Designing a minibinder against an Ekhidna lipocalin family protein

The target is a lipocalin family protein from Ekhidna sp., possibly a single domain of it. Its site spans several strands and nearby loops, mixing hydrophobic side chains with acidic ones.

Target sequence: MKTHKEKMKRMLNAKMLTGVLCLLFLLTSCGDDDSGPSRTDLLVGTWELDEINGSNLQSGFTVEITFERNGDYEEDINANGEVERYTGEWEWNKDEDEITIDYDQNFADWELDVEELTADELELDDGSDTYLLVKK

The starting binder, a helical protein of 70 residues: EEEEEEEERERRFAIMLLRLIRALLKGEVEDIDDVYAVIREVLEEIGGFSIYDFLYNHIARIFEKRRRRR

The two are predicted to dock like this:
């Protein structure tokens, strides 16, 4: 009796774990995407600005851009030890090929065409310049 | 030697642009249109690359926002 009950408990735990994994998989896949990771899944995280118009940043300068899943945006600039942070909210357009940044600071919105988005690289174009970012 | 001095001048200019953004956002800059014209002229002369373009575009968006509020 105890051996059967313990075996059922172990089997239920394994099935429950497998079922939870499958359910999480289904929730991630079901509903919003055609296939694979969503473009939001790829975008969310922190990126480091690597190139502007094909030119690397000067030594001592970093720009980090963070997209949070809840829509929060953060931009961290370090210029040779001089630091500045800008914040706001980001939002996809309908087709998820454009991002609009609505800054908390008194900047006009930054509207960005997404030219490339992979797990490792993000290429943005704002009509004036092209930005290449790499996932941190 | 001369290349190192030019790089240092470029770093100082980039830091100046960041400080200008900070001052503009705080409303601490007088003669703002004149300052913007000077910055634009300097960037045209030195050829805006990399961090200059990024910082200049932030300055331009401050002016764009200000224009809409007039």
């Amino acid at each position: 009796m105890k051996t059967h009950k313990e075996k059922m408990k172990r089997m239920l735990n394994a099935k429950m774990l497998t079922g939870v994994l499958c359910l999480l998989f289904l929730l991630t896949s079901c509903g919003d995407d055609d296939s694979g990771p969503s473009r939001t899944d790829l975008l969310v995280g922190t990126w480091e600005l690597d190139e502007i118009n094909g030119s690397n940043l000067q030594s001592g300068f970093t720009v980090e851009i963070t997209f949070e899943r809840n829509g929060d945006y953060e931009e961290d600039i370090n210029a040779n030890g001089e630091v500045e942070r800008y914040t706001g909210e980001w939002e996809w357009n309908k087709d998820e090929d454009e991002i609009t940044i609505d800054y908390d600071q008194n900047f006009a919105d930054w509207e960005l065409d997404v030219e490339e988005l992979t797990a490792d690289e993000l290429e943005l174009d704002d009509g004036s310049d092209t930005y290449l970012l790499v996932k941190k | 030697e001369e290349e190192e001095e030019e790089e240092e001048r470029e770093r100082r200019f980039a830091i100046m642009l960041l400080r200008l953004i900070r001052a503009l956002l705080k409303g601490e800059v007088e003669d703002i249109d004149d300052v913007y014209a000077v910055i634009r002229e300097v960037l045209e002369e030195i050829g805006g690359f990399s961090i200059y373009d990024f910082l200049y575009n932030h300055i331009a968006r401050i002016f764009e926002k200000r224009r809409r509020r007039r």

The binder's first helix runs past the target's Glu82 and Glu84, its third helix lies over the target's Leu49, Val63 and Glu75, and both reach target Phe107. All structures and binding changes here are computed predictions, not experimental observations. Each mutant carries substitutions in the binder and is compared with the parent, the best design so far. Its substitutions carry forward only if it becomes the new parent.

When it comes to Phe54→Met with Arg61→Trp, predicted binding gets far worse. In the parent, Phe54 rests on the target's Leu49, Val63, Glu75 and Ile77, while Arg61 lies against target Phe107, Ala108 and Trp110. The mutant cannot be placed reliably on the target. Losing a ring at one position or adding a bulky one at the other may spoil the fit.

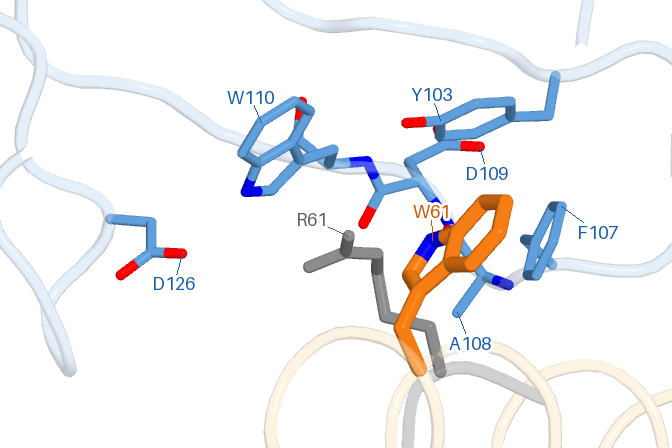
Arg61→Trp overlaid on the parent's pose, with the old side chain gray, the new one orange and target residues including Phe107, Ala108 and Trp110 blue. In every panel, a dashed line is a polar contact in that particular model; a bond that most other predictions lack is treated as absent in the text.

In our computational screen, Asn57→Lys with Arg69→Tyr is predicted to leave binding about the same, so the parent stays. Binder position 57 trades hydrogen bonds to target Asp129 and Tyr131 for one to Ser128. The parent's Arg69 only grazes target Asn106, and tyrosine finds no lasting partner. Exchanging polar partners seems to bring little net benefit.

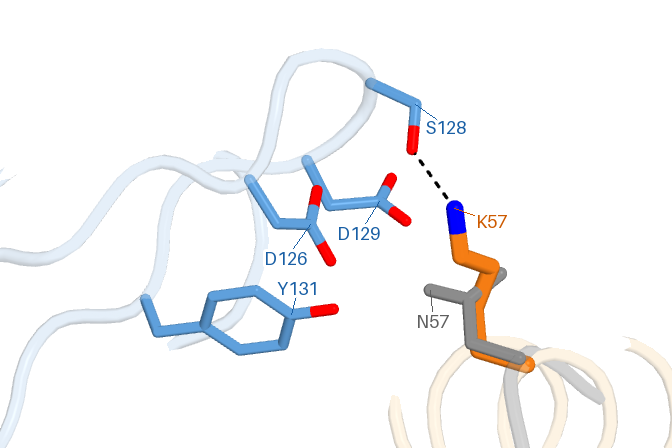
Asn57→Lys beside target Asp126, Ser128, Asp129 and Tyr131.

Together, Leu18→Gly, Leu25→Ala and Asp53→Glu make the binder's predicted grip far weaker. The parent's Leu18 covers target Ile77, Glu82 and Glu84, and its Leu25 meets target Tyr86 and the Phe107 loop. No dependable complex emerges. Trimming both leucines probably removes useful packing, glycine tends to loosen helices, and glutamate retains the negative charge that sat near target Asp129.

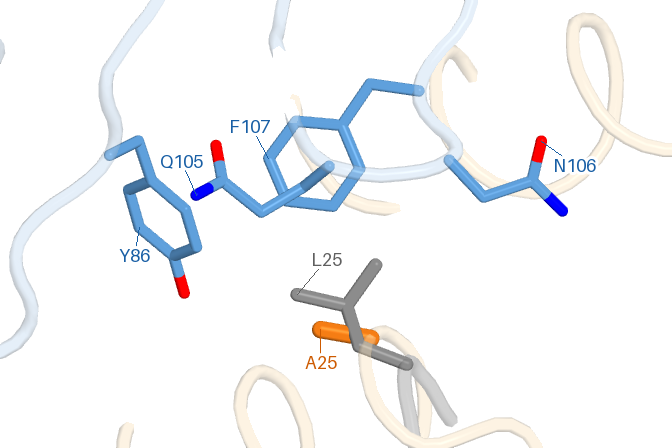
Leu25→Ala with target Tyr86, Gln105, Asn106 and Phe107.

With Ile21→Tyr and Lys65→Tyr, modelled binding gets far worse. Both original side chains touch target Phe107, and the lysine also lies along Asn106 and Ala108 in that loop. The mutant's placement is uncertain, but two large rings may be more than the space beside the loop allows.

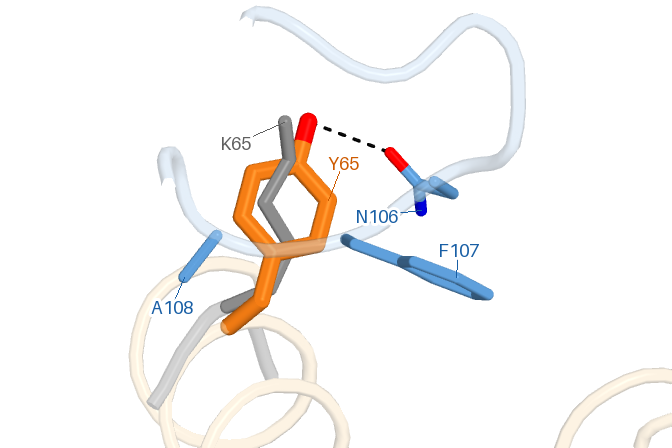
Lys65→Tyr with target Asn106, Phe107 and Ala108.

The pair Arg11→Lys and Phe54→Tyr is predicted to strengthen binding, and this mutant becomes the parent. Its Lys11 still touches target Phe61 but lacks arginine's hydrogen bond to the backbone of target Ser59. Its Tyr54 keeps the target's Leu49, Val63 and Ile77, adds Ile52, Trp110 and Tyr131, and hydrogen bonds to Glu75, which phenylalanine merely touched. A ring tipped with a hydroxyl plausibly suits a hydrophobic patch containing a carboxylate, although the two substitutions are not tested apart.

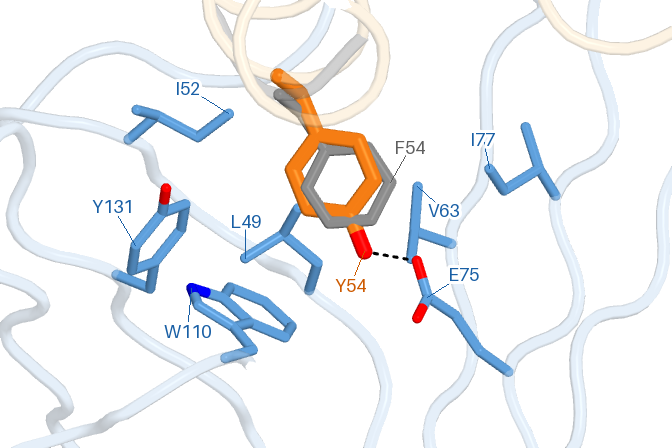
Phe54→Tyr among target Leu49, Ile52, Val63, Glu75, Ile77, Trp110 and Tyr131.

Lys11→Arg, Arg22→Tyr and Leu55→Lys make for a much poorer predicted binder, with no trustworthy bound arrangement. The first simply restores the starting residue near target Phe61. The second gives up salt bridges to target Glu82 and Glu84, and the third puts a charge where leucine brushed target Ile77. Those two seem the likelier causes.

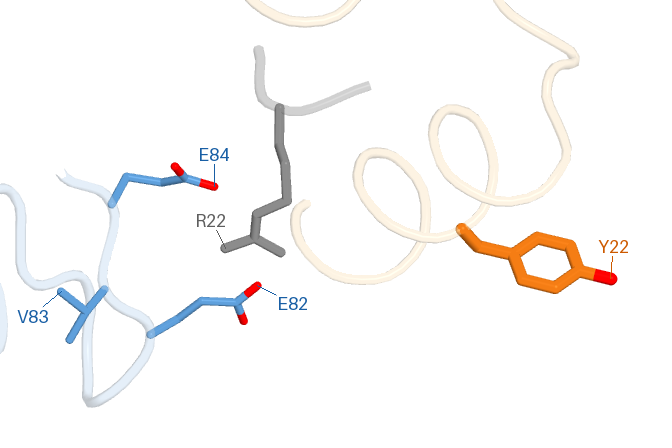
Arg22→Tyr overlaid on the parent's pose, beside target Glu82, Val83 and Glu84.

Now, when it comes to Ile21→Leu, Ile51→Ser and Arg69→Gln, predicted binding gets better, and all three pass into the new parent. Binder Leu21 keeps target Phe107 and also reaches Tyr86. Binder Ser51 retains isoleucine's contact with target Phe61 and its backbone hydrogen bond to target Gln58, and adds a side-chain bond to that glutamine. Binder Gln69 loses arginine's hydrogen bond to target Asn106, a cost the gains may outweigh.

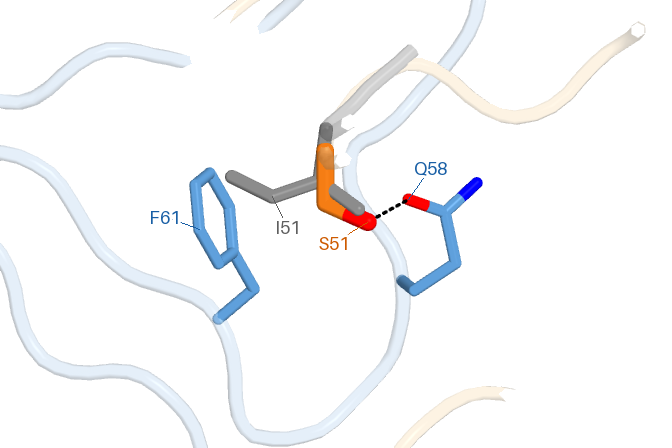
Ile51→Ser with target Gln58 and Phe61.

Leu21→Phe with Leu25→Arg is predicted to weaken binding greatly. In the parent, both leucines nestle against target Tyr86 and Phe107. The mutant has no well-defined position, so we can only infer that a rigid ring, a long charged side chain or both fit this aromatic surface poorly.

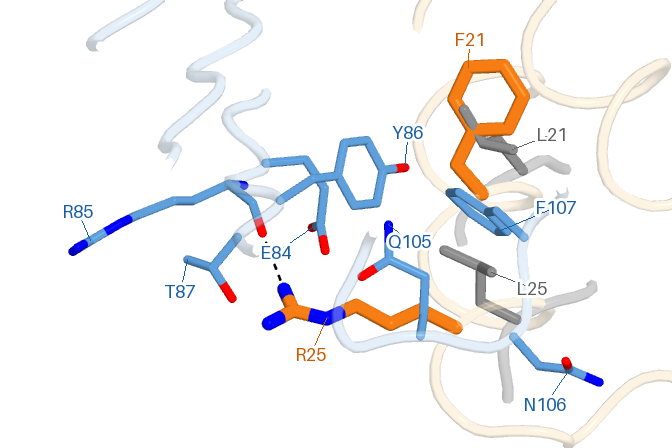
Leu25→Arg and Leu21→Phe near target Glu84, Tyr86, Gln105, Asn106 and Phe107.

Arg61→Lys and Glu64→Arg leave the design binding far worse in the prediction, without a reliable complex. The parent's Arg61 lies against target Phe107, Ala108 and Trp110, shares a backbone hydrogen bond with that alanine and forms a salt bridge to target Asp126. Its Glu64 also touches target Ala108. Lysine preserves the charge, so arginine's reach and flat tip may matter, or the neighbouring charge reversal may be responsible.

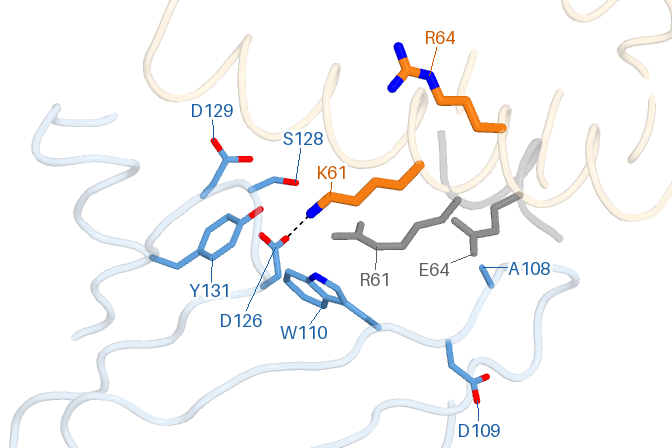
Arg61→Lys and Glu64→Arg near target Ala108, Asp109, Trp110 and Asp126.

For Ser50→Asp, Tyr54→Trp and Glu64→Val, computed binding gets far worse, and the binder's placement is unclear. Tryptophan is larger than binder Tyr54 and lacks the hydroxyl that bonds to target Glu75. Aspartate brings a charge where serine touched target Ile52, and valine, a poor helix former, replaces the glutamate beside target Ala108. Any of these could contribute.

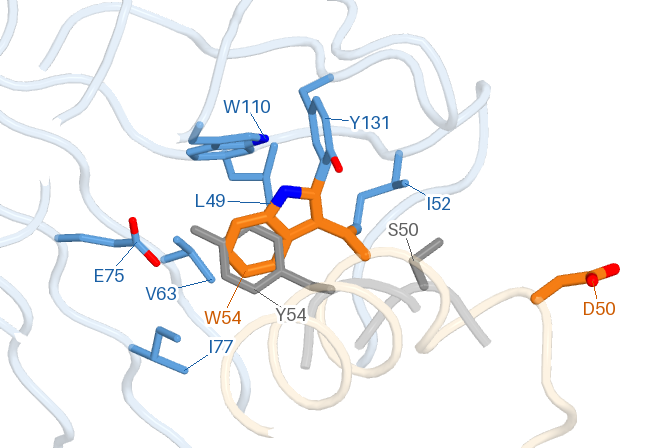
Tyr54→Trp and Ser50→Asp with target Leu49, Ile52, Glu75, Ile77 and Trp110.

In the screen, Ser51→Asn with Leu55→Tyr is predicted to weaken binding sharply. Binder Asn51 stays on target Phe61 but loses serine's hydrogen bonding to target Gln58. Binder Tyr55 touches target Phe61 and Ile77 just as leucine did, while binder Tyr54 loses contact with target Phe61 and Trp110. The larger side chains may be unseating their neighbour.

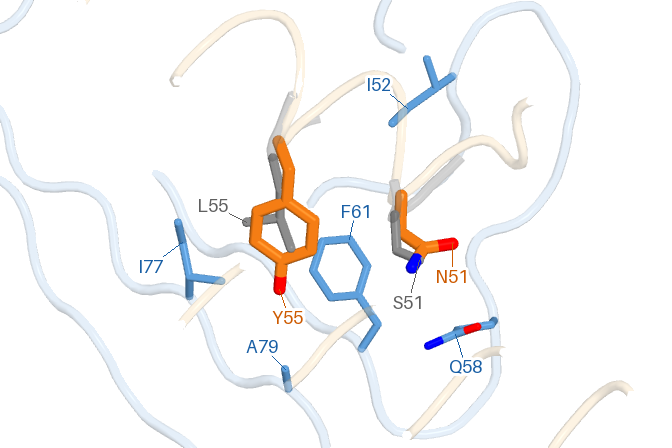
Ser51→Asn and Leu55→Tyr with target Gln58, Phe61 and Ile77.

Glu10→Arg, Leu18→Lys and Leu55→Phe make the expected binding much weaker. The parent's Glu10 hardly reaches target Gln58, but its Leu18 is surrounded by target Ile77, Ala79 and Glu82 through Glu84, and its Leu55 sits on target Phe61 and Ile77. No convincing complex is found. Burying lysine may be costly even with acids nearby, and phenylalanine may add crowding.

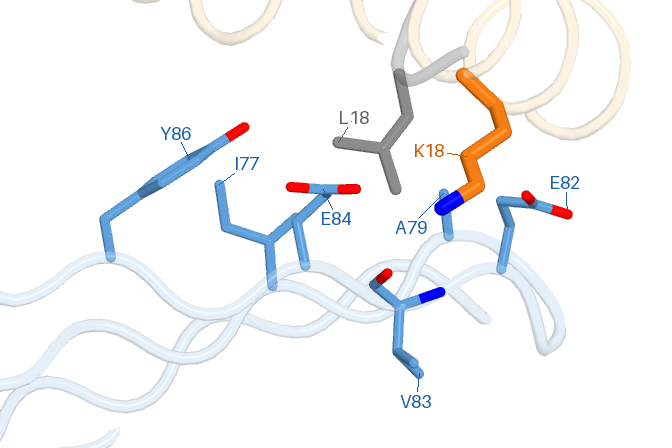
Leu18→Lys overlaid on the parent's pose, near target Ile77, Ala79, Glu82 and Glu84.

Turning to Glu7→Gln, Leu21→Arg and Arg22→Asn, predicted binding gets far worse and the bound geometry is unresolved. Binder Glu7 only skims target Ser59. The loss more plausibly comes from putting a charge where leucine met target Tyr86 and Phe107, or from removing arginine's salt bridges to target Glu82 and Glu84 and its hydrogen bond to the backbone between them.

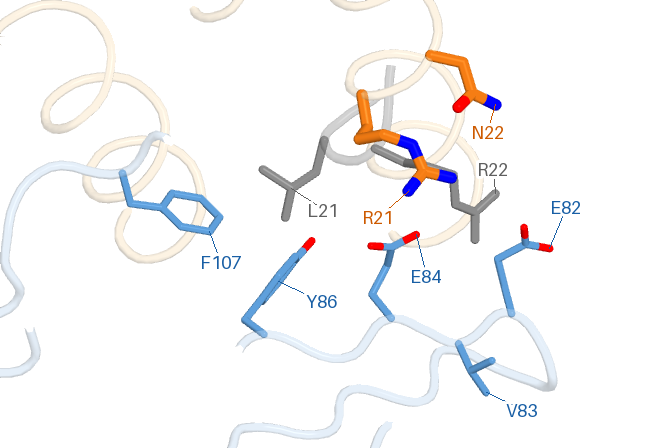
Arg22→Asn and Leu21→Arg overlaid on the parent's pose, with target Glu82, Glu84, Tyr86 and Phe107.

Arg19→Leu, His58→Gln and Glu64→Lys are predicted to weaken binding severely, leaving no dependable structure to inspect. The parent's Arg19 pairs with target Glu82, and its Glu64 touches target Ala108. Its His58 hydrogen bonds to target Glu75 while leaning on target Tyr86 and Phe107. Leucine cannot form the salt bridge and glutamine has no ring to pack, so several losses may combine.

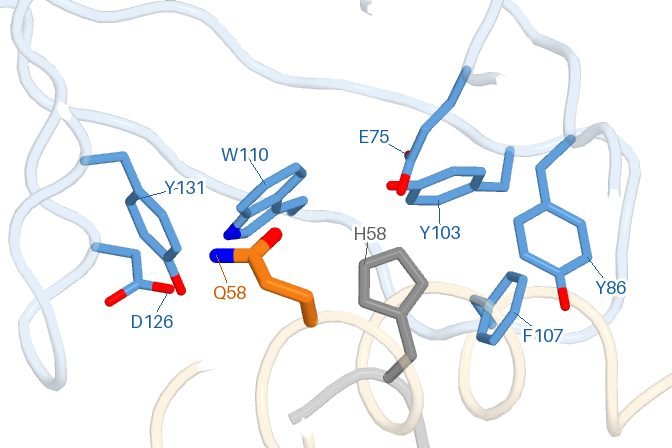
His58→Gln overlaid on the parent's pose, among target Glu75, Tyr86, Phe107 and Trp110.

Lys11→Gln, Ser51→Trp and Lys65→His give a far weaker predicted binder. Its Gln11 hydrogen bonds to target Asn80 and newly to the backbone of target Ser59. Its Trp51 spreads over target Phe61, Ile77 and Ala79 but forfeits serine's bonds to target Gln58, and its His65 loses lysine's bond to the backbone of target Phe107. The added packing apparently does not repay what is lost.

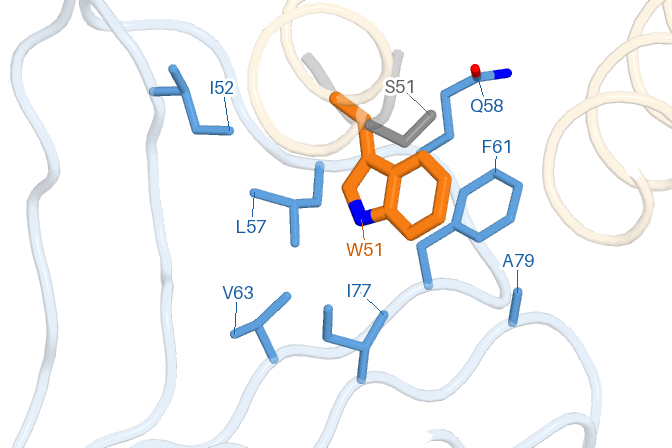
Ser51→Trp with target Gln58, Phe61, Ile77 and Ala79.

With Ile15→Leu and Leu21→Val, modelled binding gets far worse. Binder position 15 touches target Asn80 and Glu82 either way, but the shorter Val21 keeps target Tyr86 and loses Phe107. Binder Leu18 also loses target Ile77 and Val83, suggesting that even conservative substitutions can disturb how this helix sits.

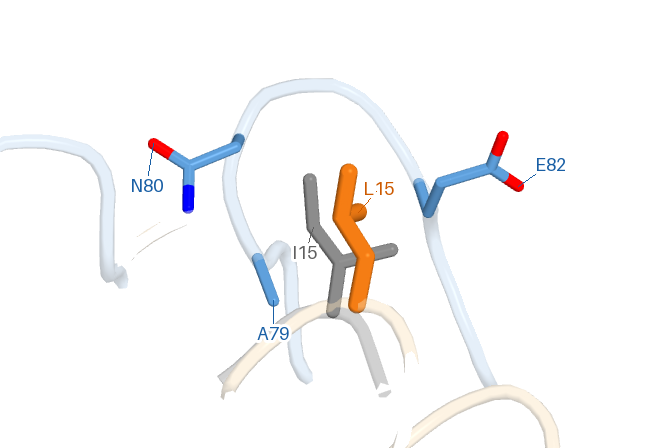
Ile15→Leu with target Ala79, Asn80 and Glu82.

Ser50→Ala with Ile62→Ala is predicted to strengthen binding, and both are kept. Binder Ala50 stays on target Ile52 and gains target Leu57, giving up a backbone hydrogen bond to target Gln58. Binder Ala62 still touches target Phe107, and binder Asn57 gains a hydrogen bond to target Asp126. Small, helix-favoring alanines may help this helix settle, though neither can be credited alone.

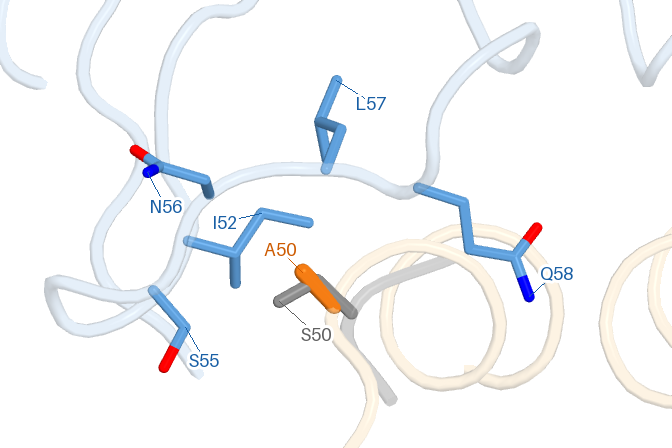
Ser50→Ala with target Ile52, Ser55, Asn56, Leu57 and Gln58.

This mutant is the best design overall. It carries Arg11→Lys, Ile21→Leu, Ser50→Ala, Ile51→Ser, Phe54→Tyr, Ile62→Ala and Arg69→Gln, has a confidently modelled interface, and is predicted to bind far better than the starting design.

Its sequence: EEEEEEEEREKRFAIMLLRLLRALLKGEVEDIDDVYAVIREVLEEIGGFASYDYLYNHIARAFEKRRRQR

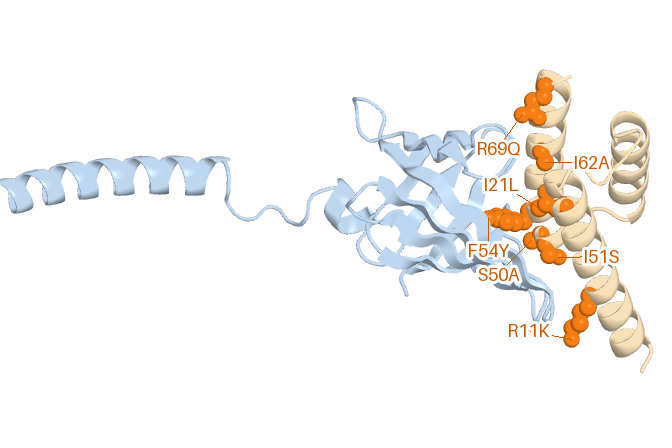
The final complex, with the target pale blue, the binder pale orange and side chains that differ from the start as orange spheres.

What this target wants must be inferred from substitutions made in groups. On the binder's third helix, the predictions favor Tyr54, which fills the hydrophobic strand surface and bonds to target Glu75, supported by His58 and Arg61 against the target's aromatic residues. They favor small binder residues nearby: Ser51 for hydrogen bonding to target Gln58, and alanine at 50 and 62. On the first helix they favor leucines at 18, 21 and 25 to cover target Ile77, Tyr86 and Phe107, and arginines at 19 and 22 to meet the target's acidic Glu82 and Glu84.

The predictions argue against mutants that put charges in place of those leucines, shorten them or give up those salt bridges. They also disfavor combinations with aromatic rings at binder positions 21, 51, 55, 61 or 65, methionine or tryptophan at 54, or arginine, lysine or valine at 64. They favor close-fitting hydrophobic side chains, with polar groups placed where the target offers a partner.